# Minibinder mutations against an integrase catalytic domain-containing protein

The target was an integrase catalytic domain-containing protein from Gammaproteobacteria.

Target sequence: MSPNRLQRQFNPDAPDERWVTDITYIRTHEGWLYLAVVVDLFSRKIIGWSMQSRMTKDIVLNALLMAVWRRNPQKQVLVHSDQGSQYTSHEWQSFLKSHGLEGSMSRRGNCHDNAVAESFFQLLQRERIKKKIYGTREEARSDIFDYIEMFYNSKRRHGSSDQMSPTEYENQYYQRLVSV

Starting binder sequence: MTRVERLEKDVREMRETISNAQSLIKEKRAAGDPSDAEKIALLEEVLKDSKADLVRLEAKLAEAKAEEAQ

Folding the sequences together gives this model.
Amino acid sequence: MSPNRLQRQFNPDAPDERWVTDITYIRTHEGWLYLAVVVDLFSRKIIGWSMQSRMTKDIVLNALLMAVWRRNPQKQVLVHSDQGSQYTSHEWQSFLKSHGLEGSMSRRGNCHDNAVAESFFQLLQRERIKKKIYGTREEARSDIFDYIEMFYNSKRRHGSSDQMSPTEYENQYYQRLVSV
Amino acid sequence: MTRVERLEKDVREMRETISNAQSLIKEKRAAGDPSDAEKIALLEEVLKDSKADLVRLEAKLAEAKAEEAQ
């Protein structure tokens, strides 16, 4: 089975059509740090994130807010989450609607959409977190910020994106629009 | 914020963390996907640590409330 063919079958044709959000957990000597991310399914770019010392409803809301501010999408965006029922409250649904987002959830999770976020978390673990010992949450925050913004988005090349970084892949898309 | 107010917030957020971790574990176990085993184990560790932290936070809150009453 070819992972590239499966990913291509479910990949959107443009940025800001489908986003996925998920949470991972990072141990530090001070305790747990929670990272929520928002991933654009076209480019695999991390377009929003939030790191907090507690796993509350705010962590994903803040990541989504960052994504909305950065992307300013002009059309409705489908947002996938396999989070538990505590993240499907009326407040959560009202937030999505007020920002031009539509929720797409599976009570049992959708493995192809969710797999994109899990792949990012596996890369983060393998390439950065497992090589470090974090004394404090602030240490981890700084290192994870650096990984996302200074390496993964701008420099880390992906075979699924023709050996381009997420940012380069999106730039190529927008350059094609202007030249046509 | 006063010390009591900060501790009340900490306790509330820790309880929410515990509830969310419990809910995620339950949902992933119900889904029965073997690939979730590592994530479930990690969430169990989060849950264990968070419950211990809650006990400590509740004791600190009780202490802070007693000091405020003096």

All structures came from modelling, and the effects on binding were predicted from them rather than measured.

## Helix 1 and the target's Met55 loop

Round 1 introduced Met14Thr and Asn20Ile, after which the target was predicted to be bound better than by the starting design. Binder Met14 had rested against target Arg54, whereas Thr14 hydrogen-bonded to it. Binder position 20 traded a hydrogen bond to the backbone of target Met55 for packing against Met55 and Thr56, a role suited to a branched hydrophobic side chain. Binder Glu13 also gained a salt bridge to target Arg54. Neither mutation could be credited alone, and both entered the parent sequence.

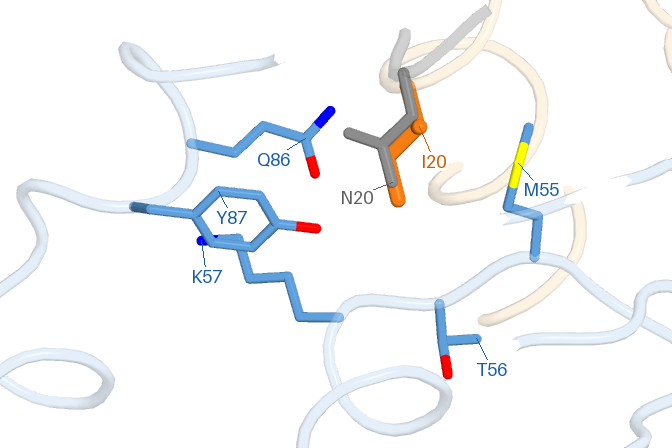
Asn20Ile, with the old side chain in gray, the new one in orange, and target residues including Met55 and Thr56 in blue. Dashes in these pictures mark polar contacts in a single prediction; some don't hold up in repeat predictions, and the text doesn't count them.

In round 2, Ile20Val was modelled as an affinity-reducing change. The shorter valine still reached target Met55 but lost Thr56, and the hydrogen bond between the backbones of binder Thr17 and target Met55 disappeared. Isoleucine's extra carbon probably helped seat the helix against the loop, and it was retained.

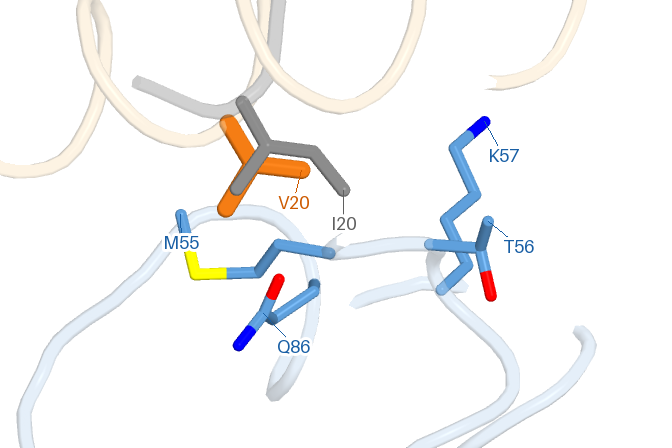
Ile20Val beside target Met55, Thr56, Lys57 and Gln86.

## The target's acidic patch

When Lys28Leu was made in round 3, predicted recognition of the target improved. Binder Lys28 had formed a salt bridge with target Asp82, while leucine made no lasting contact, so the contacts did not explain the gain. Leucine may simply have suited the helix better. It joined the parent sequence.

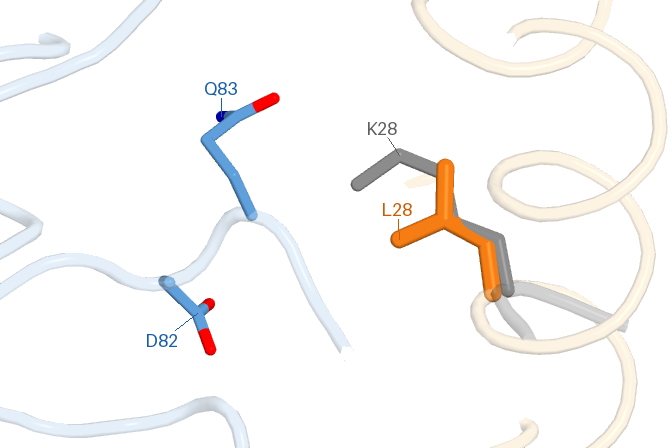
Lys28Leu near target Asp82 and Gln83.

With Glu27Gln and Lys39Arg in place in round 4, the binder was expected to bind far worse. Binder position 27 exchanged hydrogen bonds with target Ser85 for packing on Gln83 and a hydrogen bond to its backbone. Binder Arg39 kept the salt bridge to target Asp22, but paired with Asp82 instead of Glu118 and left Tyr25. Lysine may have fitted better between the acids and the ring, although the mutations were not separated. Both were dropped.

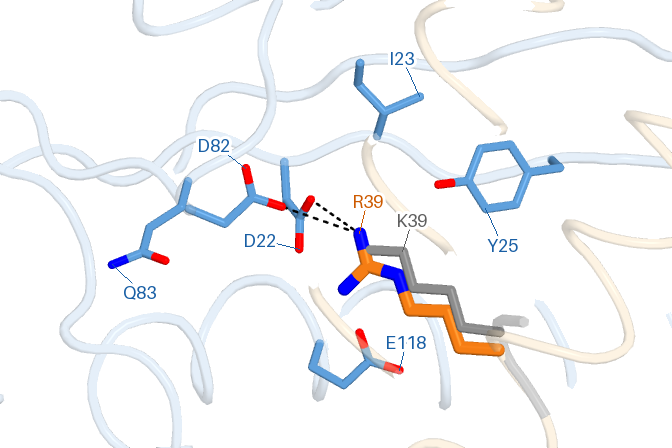
Lys39Arg among target Asp22, Tyr25, Asp82 and Glu118.

## The target's basic side chains

Following Asp10Phe and Glu13Tyr in round 5, computed affinity fell far below that of the parent sequence. Both binder acids had formed salt bridges with target Arg54, and Glu13 had also lain against target Thr56. The variant could not be placed reliably, perhaps because bulky, neutral rings could not replace that charge pairing. It was set aside.

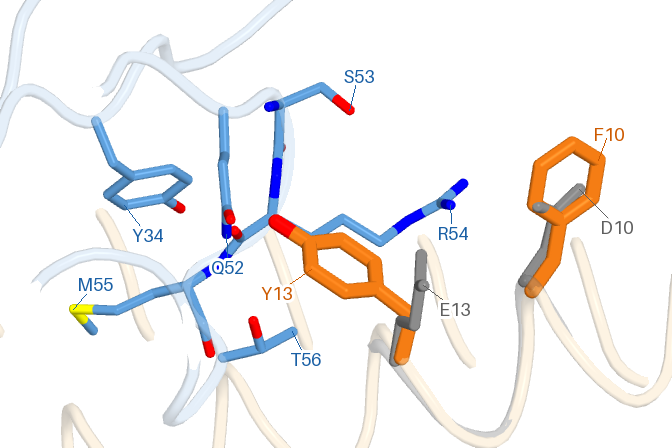
Asp10Phe and Glu13Tyr laid onto the parent's pose, near target Arg54 and Thr56.

In round 6, Asp10Leu and Glu13Asp sharply decreased the binder's predicted affinity and were discarded. No dependable binding arrangement emerged. Leucine removed a charge facing target Arg54, and aspartate, though still acidic, may have lacked glutamate's reach.

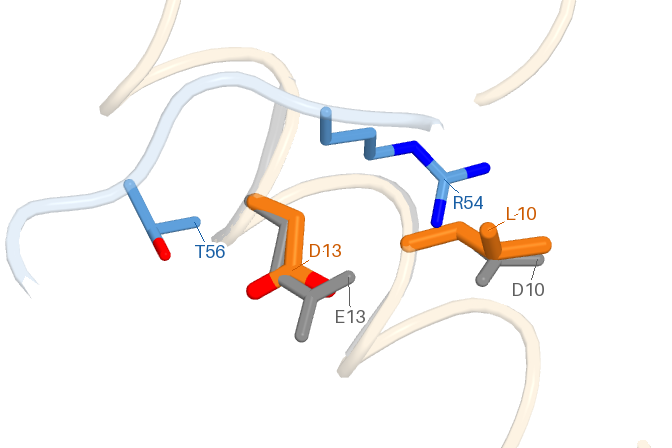
Asp10Leu and Glu13Asp overlaid on the parent's pose, with target Arg54 and Thr56.

After Glu16Arg and Asp49Phe in round 7, the target was predicted to be bound far more weakly. Binder Glu16 had touched target Thr56 and hydrogen-bonded to the Lys57 backbone, while binder Asp49 had paired with target Arg27 and hydrogen-bonded to Trp32. The variant's placement was uncertain, but adding positive charge near a lysine and removing an arginine's partner were both plausible costs. Neither mutation was kept.

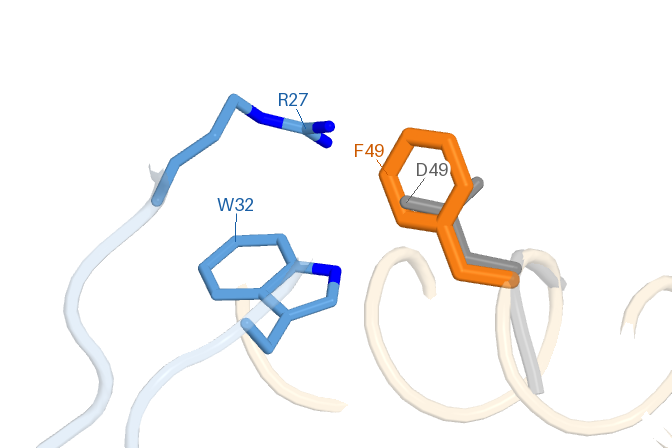
Asp49Phe laid onto the parent's pose, beside target Arg27 and Trp32.

## Helix 2 and the target's aromatic strands

In round 8, Leu42Gln with Val46Ile was computed to be an affinity-enhancing change. Binder position 42 shifted its packing from target Trp32 to Tyr25. Binder Ile46 kept valine's contacts with target Trp32 and Tyr34 and also reached Tyr25, suggesting fuller coverage of the aromatic surface. The pair, whose contributions were not separated, passed into the parent sequence.

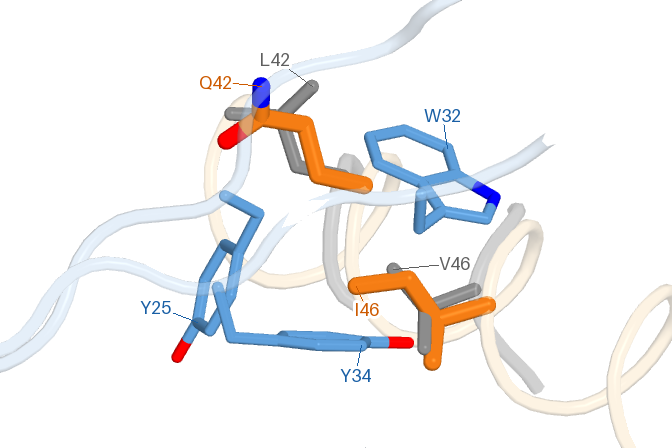
Leu42Gln and Val46Ile with target Tyr25, Trp32 and Tyr34.

When Ile46Met and Ser50Leu were made in round 9, modelled recognition deteriorated greatly. Binder Ile46 had spanned the aromatic patch and Ser50 had only grazed target Tyr34, while the variant had no trustworthy placement. Flexible methionine may have fitted less snugly, or leucine may have crowded the patch's edge. The parent sequence stood.

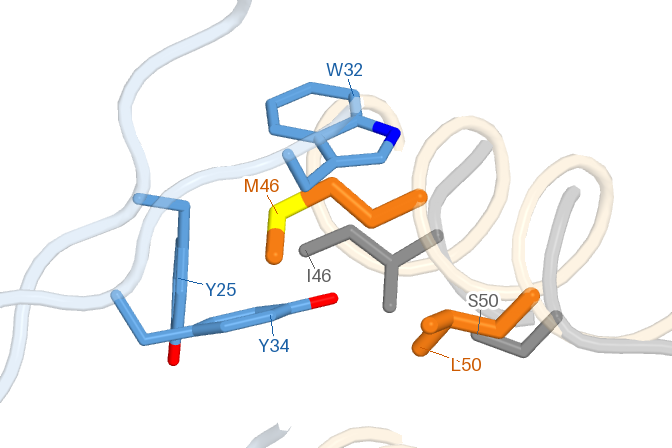
Ile46Met and Ser50Leu superposed on the parent's pose, with target Tyr25, Trp32 and Tyr34.

With Leu24Gly and Leu43His in round 10, the binder was expected to bind much worse. Binder Leu24 had brushed target Tyr25, Met55 and the Gln83 region, whereas glycine held no contact. Binder His43 still packed against target Tyr25 and added a hydrogen bond, but binder Lys39 lost both that ring and target Asp82. Glycine may have loosened the helix, or polar histidine may have been costly to bury. Both were rejected.

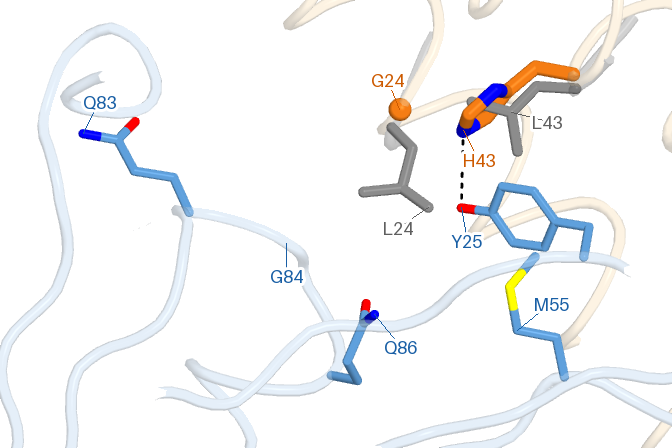
Leu24Gly and Leu43His near target Tyr25, Met55 and Gln83.

## Across the target's loops and strands

Following Asp10Glu and Glu13Gln in round 11, predicted affinity decreased steeply. Binder Glu10 preserved the salt bridge to target Arg54, while binder Gln13 kept its packing on target Arg54 and Thr56 but lost its charge pairing. Binder Lys39 also lost its bridge to target Asp82. This suggested, without isolating it, a need for charge at position 13. The pair was dropped.

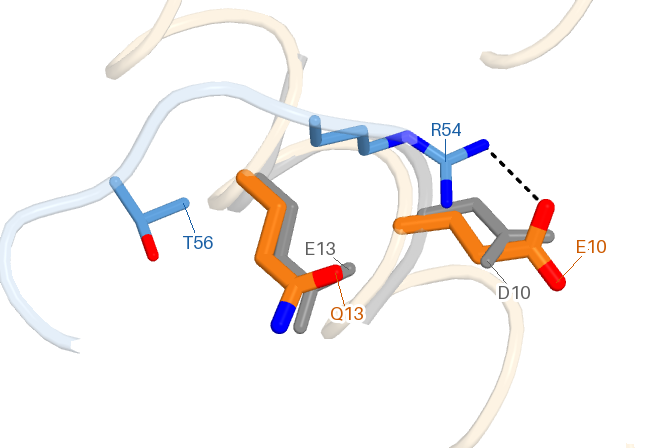
Asp10Glu and Glu13Gln beside target Arg54 and Thr56.

In round 12, Glu16Ile and Leu28Asp greatly lowered the binder's computed affinity and were not adopted. Binder Glu16 had held target Lys57 through a salt bridge and a backbone hydrogen bond, but isoleucine only skimmed target Met55 and Thr56. Binder Thr17 also lost its backbone-to-backbone bond with target Met55. Binder Asp28, like leucine, made no stable contact, though nearby target Asp82 may have repelled it.

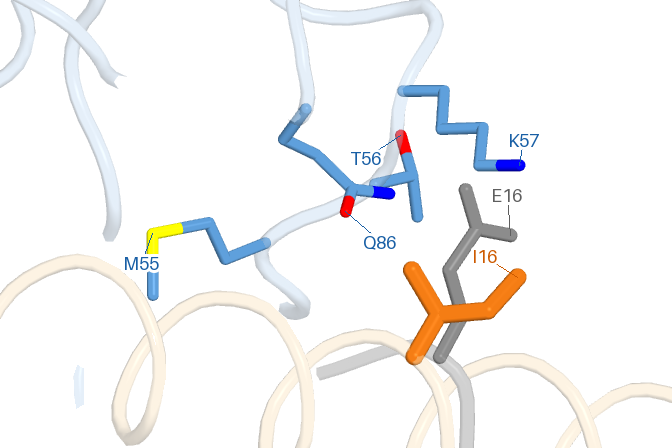
Glu16Ile with target Met55, Thr56 and Lys57.

After Ile20Met and Ile46His in round 13, the target was expected to be bound far less well. The binder's isoleucines had packed against the target's Met55 loop and aromatic strands respectively, and without them no reliable complex was found. Branched hydrophobic shapes probably suited one or both sites better, and both isoleucines stayed.

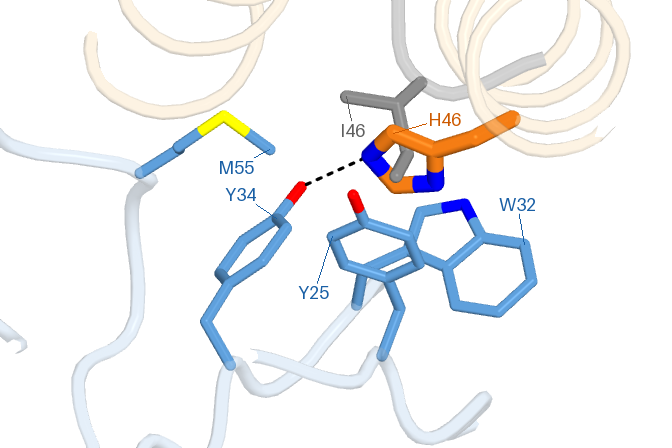
Ile46His among target Tyr25, Trp32, Tyr34 and Met55.

In round 14, Thr17Trp with Ala21Phe was modelled as a strongly affinity-reducing change and was discarded. Binder Thr17 had packed against target Met55 and hydrogen-bonded to its backbone, with binder Ala21 just reaching the same residue. The variant's position was unresolved, but so close an approach probably left little room for large rings.

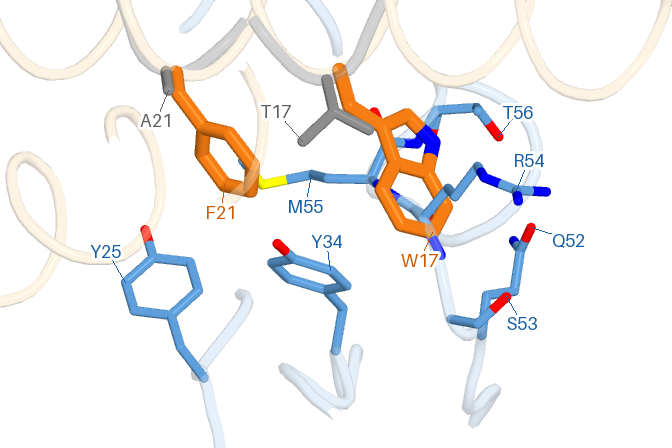
Thr17Trp and Ala21Phe laid onto the parent's pose, near target Tyr34, Arg54 and Met55.

When Glu45Trp and Ile46Phe were made in round 15, predicted recognition worsened severely. Binder Glu45 had paired with target Arg27 and leaned on Trp32, next to binder Ile46 on the aromatic patch. No convincing placement remained, possibly reflecting lost charge, excess bulk or both. The parent sequence was kept.

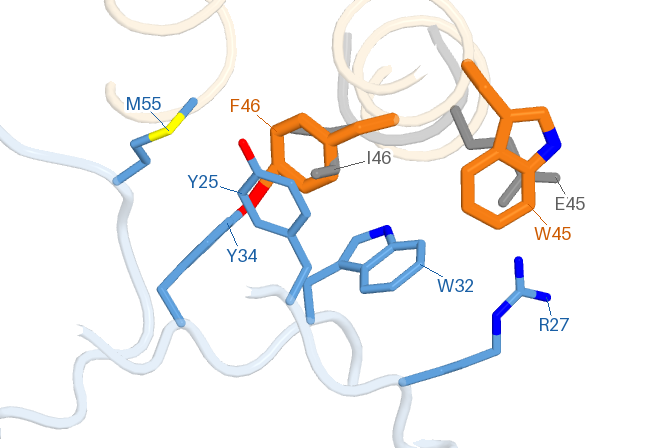
Glu45Trp and Ile46Phe with target Tyr25, Arg27, Trp32 and Tyr34.

With Ser23Ile in round 16, the binder was expected to bind about as well as before. Both side chains only grazed target Ser85, consistent with a peripheral site. Binder Leu24 gained packing on target Gln83, while binder Lys39 lost its bridge to target Asp82. Serine was retained.

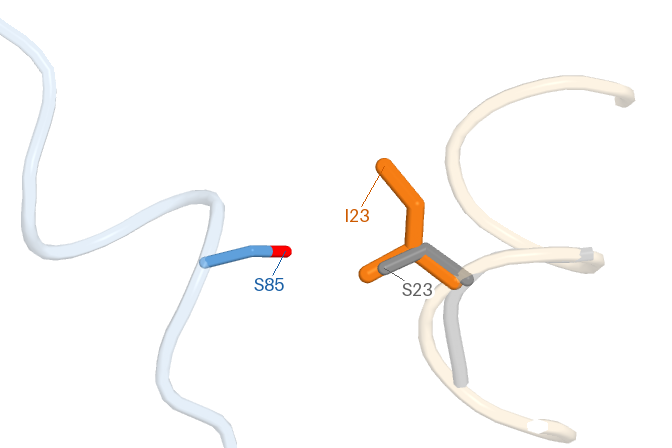
Ser23Ile beside target Ser85.

Following Thr14Trp and Thr17Tyr in round 17, computed affinity dropped far below that of the parent sequence. The binder's threonines had hydrogen-bonded to target Arg54 and the Met55 backbone respectively. The variant could not be positioned with confidence, plausibly because the rings crowded the loop, and it was not carried forward.

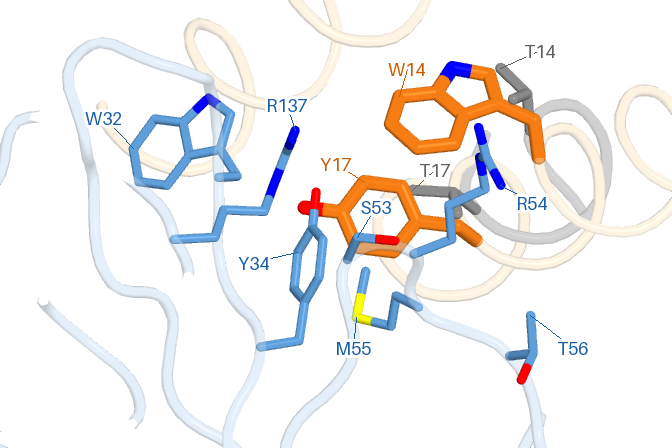
Thr14Trp and Thr17Tyr overlaid on the parent's pose, near target Ser53, Arg54 and Met55.

## The whole interface

The best design came from round 8 and carried Met14Thr, Asn20Ile, Lys28Leu, Leu42Gln and Val46Ile. It was predicted to bind far better than the starting design, with a confidently modelled interface.

Final binder sequence: MTRVERLEKDVRETRETISIAQSLIKELRAAGDPSDAEKIAQLEEILKDSKADLVRLEAKLAEAKAEEAQ

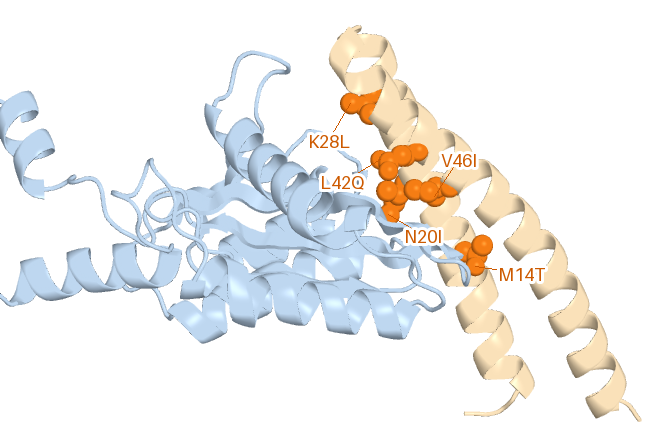
The final complex, with the target in pale blue, the binder in pale orange, and side chains that differ from the start as orange spheres.

On binder helix 1, the predictions favored Asp10, Glu13 and Glu16 as acids facing target Arg54 and Lys57. They also favored small, hydrogen-bonding threonines at binder positions 14 and 17, and isoleucine at 20 against target Met55 and Thr56. Leucine was preferred to lysine at binder position 28, while position 23 tolerated isoleucine.

On helix 2, they favored binder Lys39 at the target's acidic patch, and binder Gln42, Leu43 and Ile46 as medium-sized side chains covering the target's aromatic strands. Acids at binder positions 45 and 49 complemented target Arg27.

The predictions argued against removing the binder's interface acids, introducing aromatic rings at closely packed sites, or placing glycine in helix 1. Those warnings came from paired mutations, so they applied more firmly to the combinations than to any single position.